A tyrosine sat at the centre of the site on this target, a bacterial CinA C-terminal domain-containing protein. It projected from a helix, with a methionine on one side and an arginine from a neighbouring strand on the other. The binder facing it was a 79-residue helical minibinder. All structures and binding outcomes here were computed, with each outcome judged from a predicted interface and none measured.

Target sequence: MNQFQTELDVATIDYNKQLKNDLTAYFQAINPKIVILDMFTNGLLSYYSKILLENVSQNMHLICNDALSFNTLLNAPSNLYKIPPNKTFVENTASFLTKRYQTHIGIAVAGIHDFEEKENKIYIGYSFYNNTISRIIECSGSQEIRYNQIINSVFGYLKMLFIKYPIINKRS

Starting binder: MSVKEELKKLIEEAKAAVKAGDFDKAKELAREILNIIKKNKVKDKEIAFDLYDLYLITQSRPGVSEEDVKIIDEAIELA

This is the structural model for those sequences.
């Protein structure tokens, strides 16, 4: 049997085309400012953000993997950075990002970066027009599958925020 | 057991069925979830996000049917 399997490669991580179309429509209609802090995917969030959030003029991406980089980059309050991460950490970080960079949407993604574990617990924090939520996902399988799950969840939940927190009332 | 607690339980059971490859059971559970949401006019953001998790694992499986995805998508929209 000849099966084309996606190997780990930035260009081959699958994304949902419908998700892109829906997010593009929301961003075109609302034109939010967004900041994303990547503490896990080493830049894949930024790569797929460009694909999924096409034509977004105010889309800031930050990458850090340790306390020193986090503190230096954000000039954050002491004790904001947490290892291991938790829901409170990613929520507070997302909220801080929106205040520091004057955005409508802040996203913080964190987890212990260890693919030798059976699964990764990924914490995804959002600040969405002053509404704070977080989700935890548990990713298993190959590294490629885990990253695919993370990317689809991060941007899928962003779409869900647009759906469940109607921005039409908040745009004005 | 509240309607919200019943829905959360059913969503977890549906997720488990998908992971186990029991797609007939997962579809049956998704239809039951949708019916409960319709009958009780459920509006709950937490349920909607839990359903989105079910949507993601259902859509990622080999041979996913459009009907399976549509059932879950309708439940998400209504919740």
């Amino acid at each position: 049997m000849n099966q084309f399997q996606t190997e780990l490669d930035v260009a081959t991580i699958d994304y949902n085309k419908q998700l892109k179309n829906d997010l593009t429509a929301y961003f075109q209609a609302i034109n939010p400012k967004i900041v994303i802090l990547d503490m896990f995917t080493n830049g894949l969030l930024s790569y797929y953000s460009k694909i999924l959030l096409e034509n977004v003029s105010q889309n800031m991406h930050l990458i850090c993997n340790d306390a020193l980089s986090f503190n230096t980059l954000l000039n954050a309050p002491s004790n904001l950075y947490k290892i291991p991460p938790n829901k409170t950490f990613v929520e507070n970080t997302a909220s801080f990002l929106t205040k520091r960079y004057q955005t409508h949407i802040g996203i913080a993604v964190a987890g212990i970066h260890d693919f030798e574990e059976k699964e990764n617990k990924i914490y995804i924090g959002y600040s969405f027009y002053n509404n704070t939520i977080s989700r935890i996902i548990e990713c298993s399988g190959s590294q490629e599958i885990r990253y695919n799950q993370i990317i689809n969840s991060v941007f899928g939940y962003l779409k869900m925020l647009f759906i469940k927190y109607p921005i039409i009332n908040k745009r004005s | 057991m509240s309607v919200k607690e019943e829905l959360k339980k059913l969503i977890e059971e549906a997720k488990a069925a998908v992971k186990a490859g029991d797609f007939d059971k997962a579809k049956e559970l998704a239809r039951e979830i949708l019916n409960i949401i319709k009958k009780n006019k459920v509006k709950d953001k937490e349920i909607a996000f839990d359903l989105y998790d079910l949507y993601l694992i259902t859509q990622s499986r080999p041979g996913v049917s459009e009907e399976d995805v549509k059932i879950i998508d309708e439940a998400i929209e209504l919740a």

The starting binder presented mainly its helix 3, where Phe49 and Tyr52 lay against the target's Tyr157 and Met160, and Asp53 paired with the target's Arg135. Each candidate was built from, and compared with, the baseline, meaning the best design so far. Residue numbers above 79 always belong to the target.

## Candidate 1: positions 48 and 56

As far as predicted binding went, A48T with L56K was strongly detrimental. On helix 3, Ala48 had touched the target's Lys164, and threonine reached Met160 as well. Leu56 had rested against Ser153, to which lysine now made a hydrogen bond. These contacts did not explain the loss.

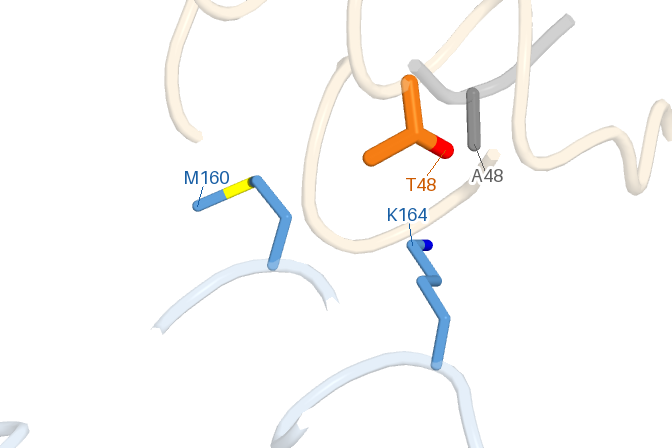
A48T beside the target's Met160 and Lys164, with the old side chain gray, the new one orange and target residues blue. The close-ups each come from a single predicted structure, whose polar contacts are dashed; only those that persist from model to model count as bonds in the text.

## Candidate 2: positions 48, 52 and 59

The edits A48M, Y52M and Q59R severely compromised predicted affinity, and the binder could not be placed reliably. Tyr52 had covered the target's Gly156, Tyr157 and Met160, whereas Gln59 had only grazed the target's Asn16. Glycine leaves room for a flat ring, which flexible methionine may have replaced poorly.

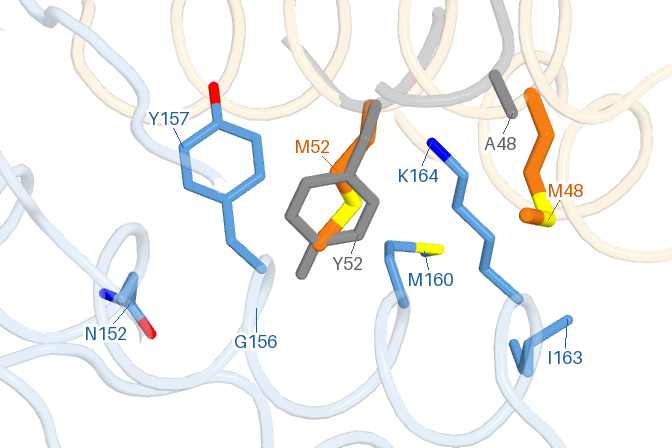
Y52M and A48M near the target's Gly156, Tyr157, Met160 and Lys164.

## Candidate 3: positions 49, 55 and 59

Relative to the baseline, F49Q, Y55F and Q59I gave a far poorer predicted binder, with no dependable pose. Tyr55 and Gln59 had been marginal, but Phe49 had nestled among the target's Ile133, Arg135, Tyr157, Met160 and Leu161. A polar amide in that largely hydrophobic patch was the likeliest cause.

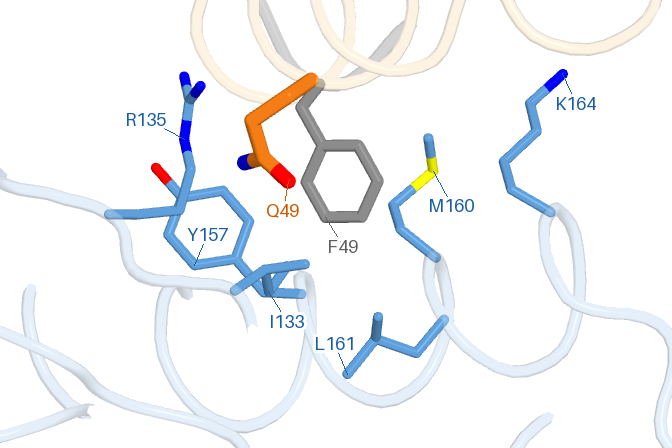
F49Q, laid onto the baseline pose, among the target's Ile133, Arg135, Tyr157 and Met160.

## Candidate 4: positions 49, 53 and 76

Engineered into the baseline, F49L, D53P and I76Q greatly loosened modelled binding. Leucine kept most of Phe49's partners but missed the target's Ile133. Proline gave up Asp53's salt bridge to Arg135 and hydrogen bond to Tyr157, and may also have strained helix 3. On helix 4, Gln76 kept the isoleucine's contacts with Met160 and Lys164.

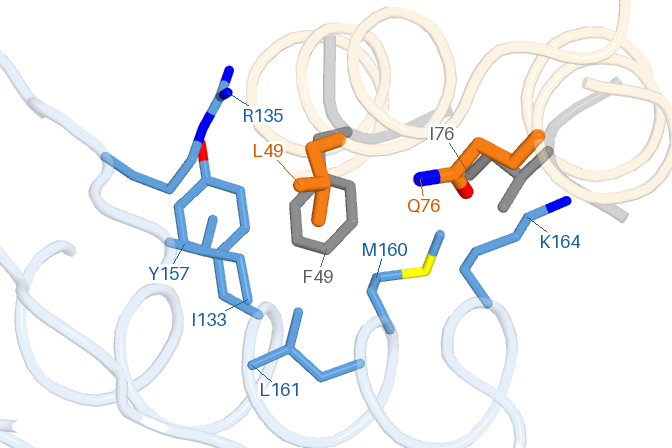
F49L and I76Q with the target's Ile133, Met160, Leu161 and Lys164.

## Candidate 5: positions 52, 53 and 76

For predicted binding, Y52T, D53M and I76W were highly detrimental, leaving the complex without a trustworthy arrangement. Threonine removed the ring over the target's Gly156, methionine removed the charge facing Arg135, and tryptophan added bulk where Ile76 had met Met160. Any of these could have been responsible.

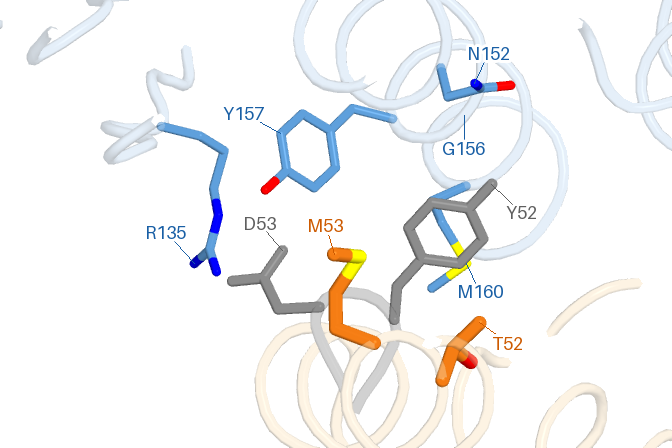
Y52T and D53M, laid onto the baseline pose, near the target's Arg135, Gly156 and Tyr157.

## Candidate 6: positions 52, 56 and 73

Together, Y52F, L56V and D73E boosted predicted affinity, and this candidate became the baseline. Phe52 covered the target's Gly156, Tyr157 and Met160 just as tyrosine had, so the hydroxyl appeared dispensable. Position 56 moved from Ser153 to Ile137 and Tyr157, plausibly better company for a hydrophobic side chain. Position 73, on helix 4, made no lasting contact before or after. No single edit could be credited.

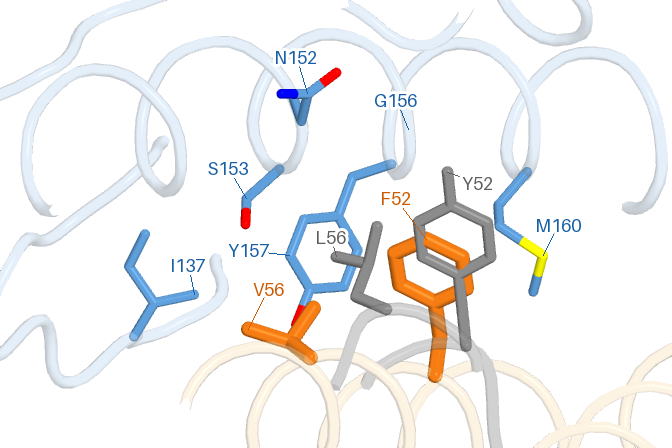
Y52F and L56V with the target's Ile137, Ser153, Tyr157 and Met160.

## Candidate 7: positions 49, 52 and 60

With F49M, F52Y and S60A, the design became a much poorer predicted binder. Phe49 had by now spanned the target from Ile133 to Tyr165, but in a shifted pose methionine touched only Arg135. Tyr52 held Tyr157 and Met160 but left Gly156, and Ala60 lost serine's faint touch on Gln149. The reduced packing at 49 probably mattered most.

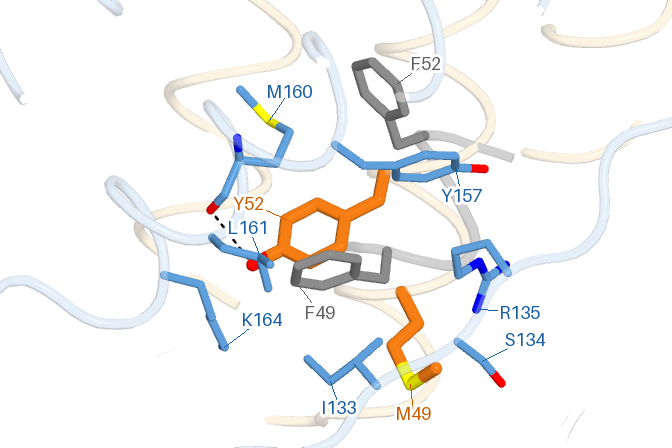
F49M and F52Y facing the target's Ile133, Arg135, Tyr157 and Met160.

## Candidate 8: positions 45, 49 and 61

Introducing K45V, F49D and R61H sharply loosened modelled binding. Valine lost Lys45's packing on the target's Lys164 and Tyr165, while loop position 61 stayed clear of the target. Asp49 formed a salt bridge with Arg135, but the binder shifted and its Asp50 lost a bridge to that same arginine. Exchanging one ion pair for another apparently could not repay the ring's lost packing.

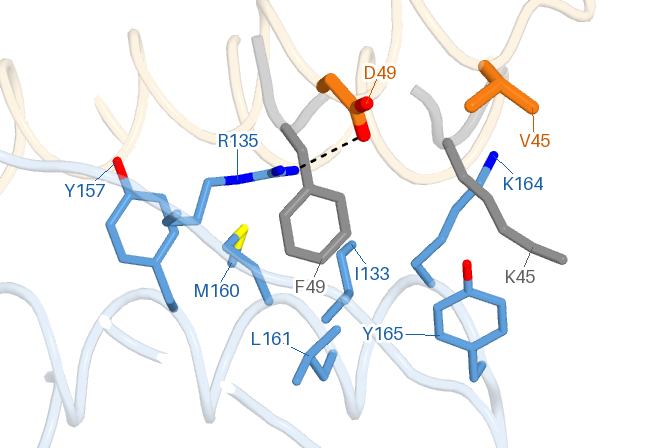
F49D and K45V near the target's Arg135, Lys164 and Tyr165.

## Candidate 9: positions 48, 49 and 56

In predicted binding, A48I, F49E and V56N proved detrimental. Ile48 touched the target's Lys164, as alanine had. The pose moved, and Glu49 paired with Arg135 while abandoning the hydrophobic patch. Asn56 left Ile137, stayed on Tyr157 and hydrogen-bonded to Ser153. That bond may have softened the loss, which was milder than in the aspartate candidate.

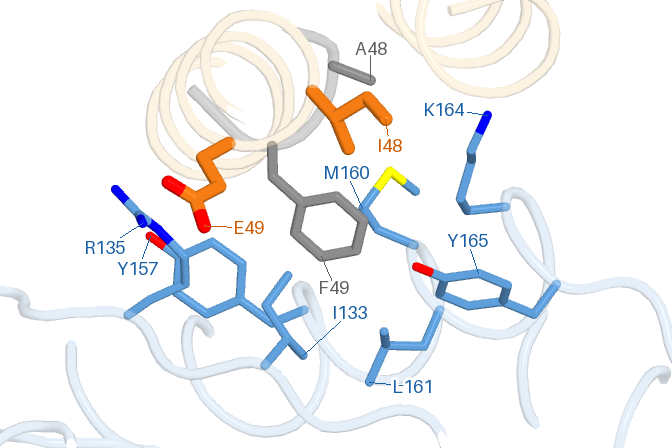
F49E and A48I with the target's Arg135, Met160 and Lys164.

## Candidate 10: positions 19, 53 and 56

The combination of K19R, D53F and V56Y badly compromised predicted affinity, and no credible pose emerged. On helix 1, Lys19 had paired with the target's Glu138, a role arginine could in principle fill. More suspect were the loss of Asp53's polar contacts and the arrival of two large rings beside the target's Tyr157.

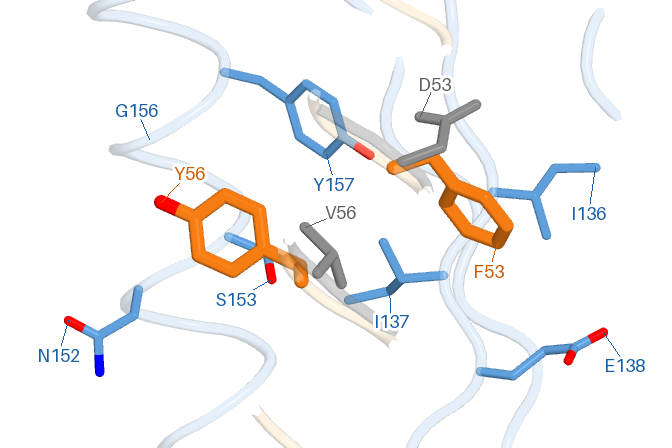
V56Y and D53F, laid onto the baseline pose, near the target's Ile137, Ser153 and Tyr157.

## Candidate 11: positions 49 and 60

F49Y and S60R made a better predicted binder and were carried forward. The pose shifted: Tyr49 kept the target's Ile133 and hydrogen-bonded to Tyr165, while the binder's Phe52 spread onto Ile133, Leu161 and Lys164, ground that Phe49 had held. Arg60 reached the target's Asp14 and Tyr15, which serine had not. The new division of labour between the rings seemed to outweigh the contacts lost by the binder's Lys19 and Lys45.

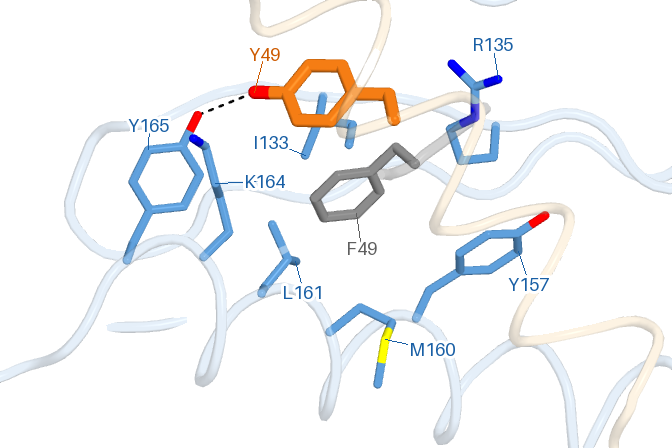
F49Y among the target's Ile133, Leu161, Lys164 and Tyr165.

## Candidate 12: positions 49 and 60 again

Placed in the new baseline, Y49R and R60F greatly loosened modelled binding, and the docking became uncertain. Arginine replaced the ring between the target's Ile133 and Tyr165 with a positive charge, possibly repelled by nearby Arg135 and Lys164. Phenylalanine removed the charge that had lain near the target's Asp14.

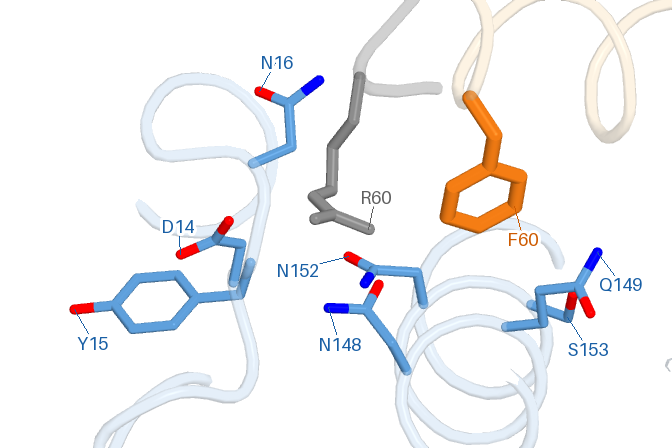
R60F near the target's Asp14, Tyr15, Gln149 and Asn152.

## Candidate 13: positions 29, 48 and 49

As far as predicted binding went, L29I, A48T and Y49F were strongly detrimental. Position 29, on helix 2, remained off the interface, and Thr48 touched the target's Lys164 as alanine had. Phe49 lay on Ile133 and Arg135 but could not hydrogen-bond to Tyr165, and Arg60 lost the target's Asp14. The missing hydroxyl may have mattered, although A48T had also appeared in an earlier large loss.

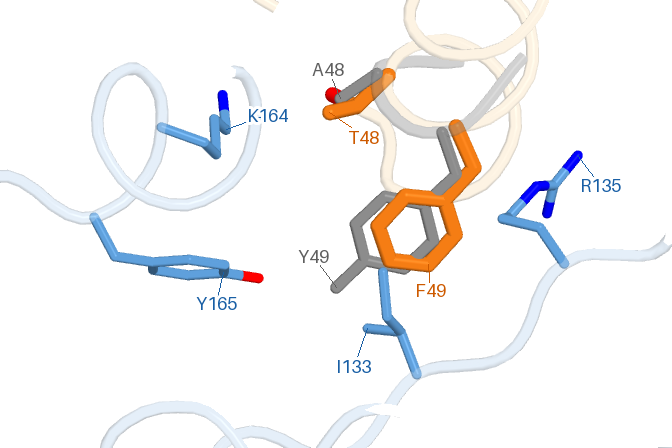
Y49F and A48T with the target's Ile133, Arg135, Lys164 and Tyr165.

## Candidate 14: positions 49, 52 and 56

The edits Y49F, F52Y and V56L compromised predicted affinity. They restored three starting residues, and the pose shifted to give much the original contacts. Phe49 reclaimed the hydrophobic patch without the bond to the target's Tyr165, and Tyr52 withdrew from Ile133, Leu161 and Lys164. Leu56 kept only Ser153, where valine had also touched Tyr157. The site therefore seemed to prefer tyrosine at 49 with phenylalanine at 52.

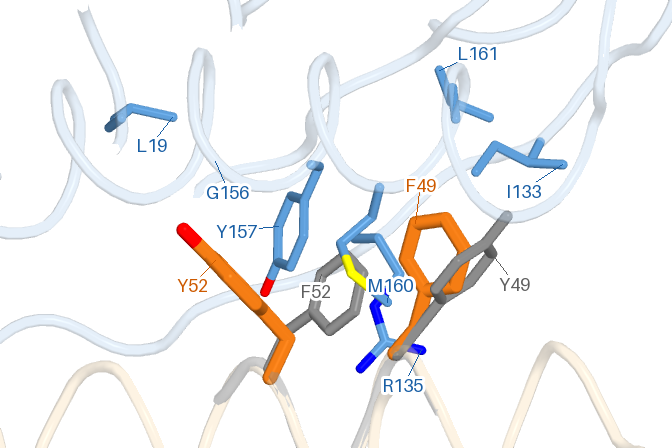
Y49F and F52Y, with the old binder laid onto the new pose, near the target's Ile133, Tyr157 and Met160.

## Candidate 15: positions 29, 56 and 60

Relative to the baseline, L29I, V56N and R60Q gave a better predicted binder, which took its place. Asn56 kept valine's packing on the target's Ser153 and Tyr157 and added a hydrogen bond to Ser153. Gln60 left the target's Asp14 and Tyr15 to lie against Asn152 and bond to Ser153 too. The binder's Gln59 switched its hydrogen bond from the target's Asn16 to the backbone of Asn152, while Ile29 made no steady contact.

Neutral amides plausibly suited this polar stretch of helix. V56N had also appeared in a loss, alongside F49E, so its value could not be separated from its companions.

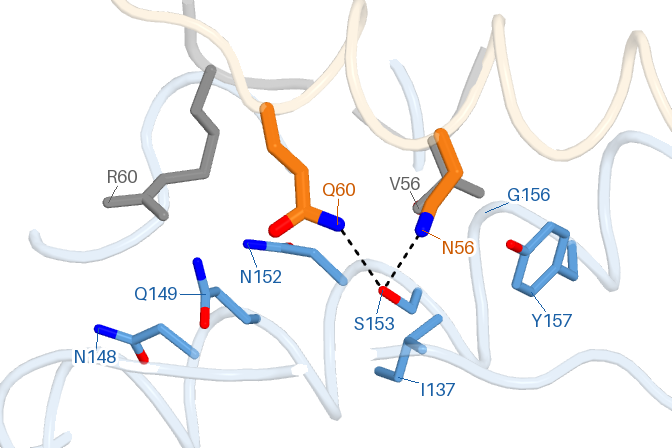
R60Q and V56N with the target's Asn152, Ser153 and Tyr157.

## Candidate 16: positions 52, 53 and 73

Engineering in F52W, D53E and E73Q loosened modelled binding drastically, and no convincing complex formed. Tryptophan may have overfilled Phe52's place, and glutamate may have been too long to reproduce Asp53's bonds to the target's Arg135 and Tyr157. Glutamine removed the charge with which Glu73 had come to pair with Lys159, though that charge had also sat uncomfortably near the target's Asp22.

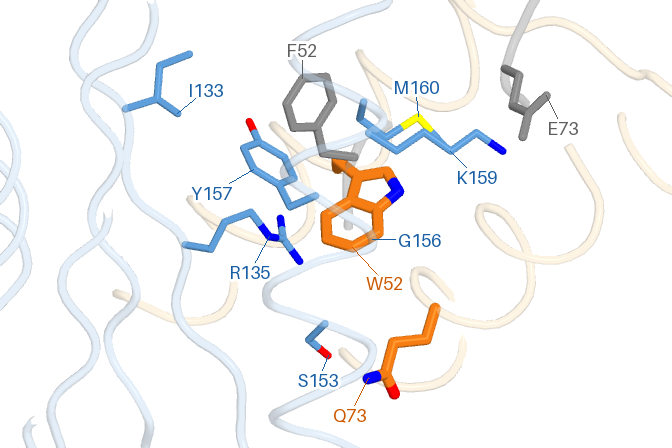
F52W and E73Q near the target's Ile133, Tyr157, Lys159 and Met160.

## Candidate 17: positions 53 and 56

For predicted binding, D53T with N56H was highly detrimental, and the binder's position was left in doubt. Threonine could not supply Asp53's salt bridge to the target's Arg135, and histidine put a bulkier ring where Asn56 had fitted against Ser153 and Tyr157. Polarity alone did not appear sufficient for this pair of positions.

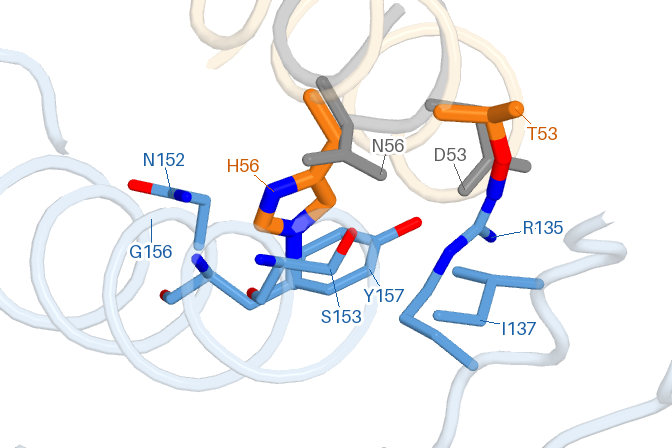
N56H and D53T beside the target's Arg135, Ser153 and Tyr157.

## Candidate 18: positions 52 and 62

F52L and P62A severely compromised predicted affinity. Leucine kept the target's Tyr157 and Met160 but lost Ile133, Leu161 and Lys164, and the binder's Tyr49 lost its bond to Tyr165. Loop position 62 made no lasting contact in either form. The smaller side chain at 52 was thus the probable cause, though an effect on the loop remained possible.

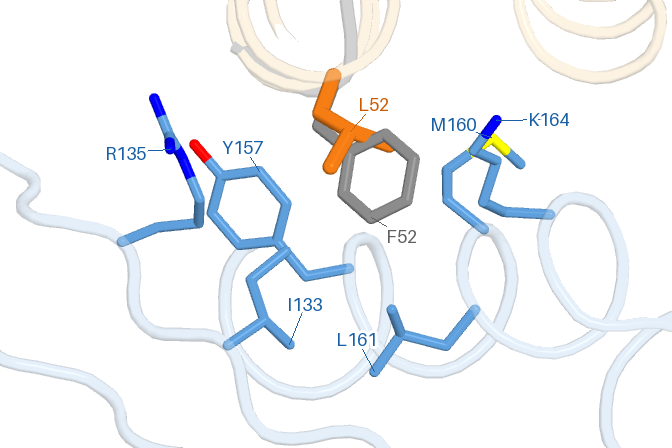
F52L among the target's Ile133, Tyr157, Met160, Leu161 and Lys164.

## What the target wanted

Candidate 15 was the best design overall, with a confidently modelled interface and far better predicted binding than the start. It carried L29I, F49Y, Y52F, L56N, S60Q and D73E.

Final binder: MSVKEELKKLIEEAKAAVKAGDFDKAKEIAREILNIIKKNKVKDKEIAYDLFDLYNITQQRPGVSEEDVKIIEEAIELA

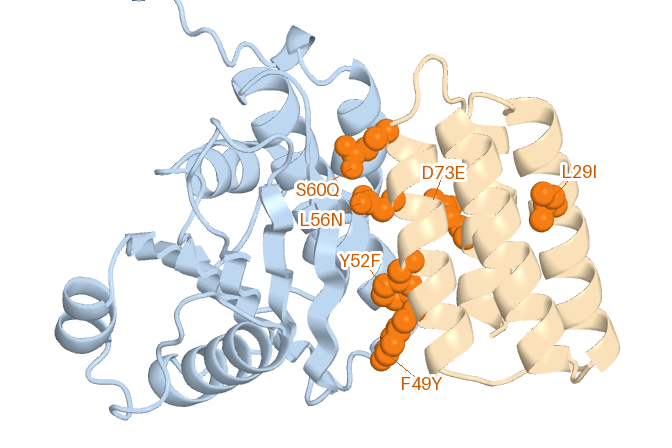
The whole final complex, with the target pale blue, the binder pale orange and side chains that differ from the start as orange spheres.

The predictions favored an interface carried by helix 3, with phenylalanine at 52 on the target's hydrophobic patch and tyrosine at 49 reaching Tyr165. They favored aspartate at 53, linking Arg135 and Tyr157, since every candidate that replaced it fared far worse. They also favored amides at 56, 59 and 60 against the target's Asn152 and Ser153. Support came from the binder's Ala48 on Lys164, Tyr55 on Gly156 and Met160, Glu73 on Lys159 and Ile76 on Met160.

The predictions disfavored candidates with non-aromatic residues at 49 or 52, tryptophan at 52, rings or lysine at 56, or anything larger than alanine at 48. Because edits always came in groups, these preferences were inferences from combinations. The broad pattern was to keep rings on the hydrophobic patch and the aspartate on Arg135, and to meet the polar end of the site with neutral hydrogen-bonding side chains.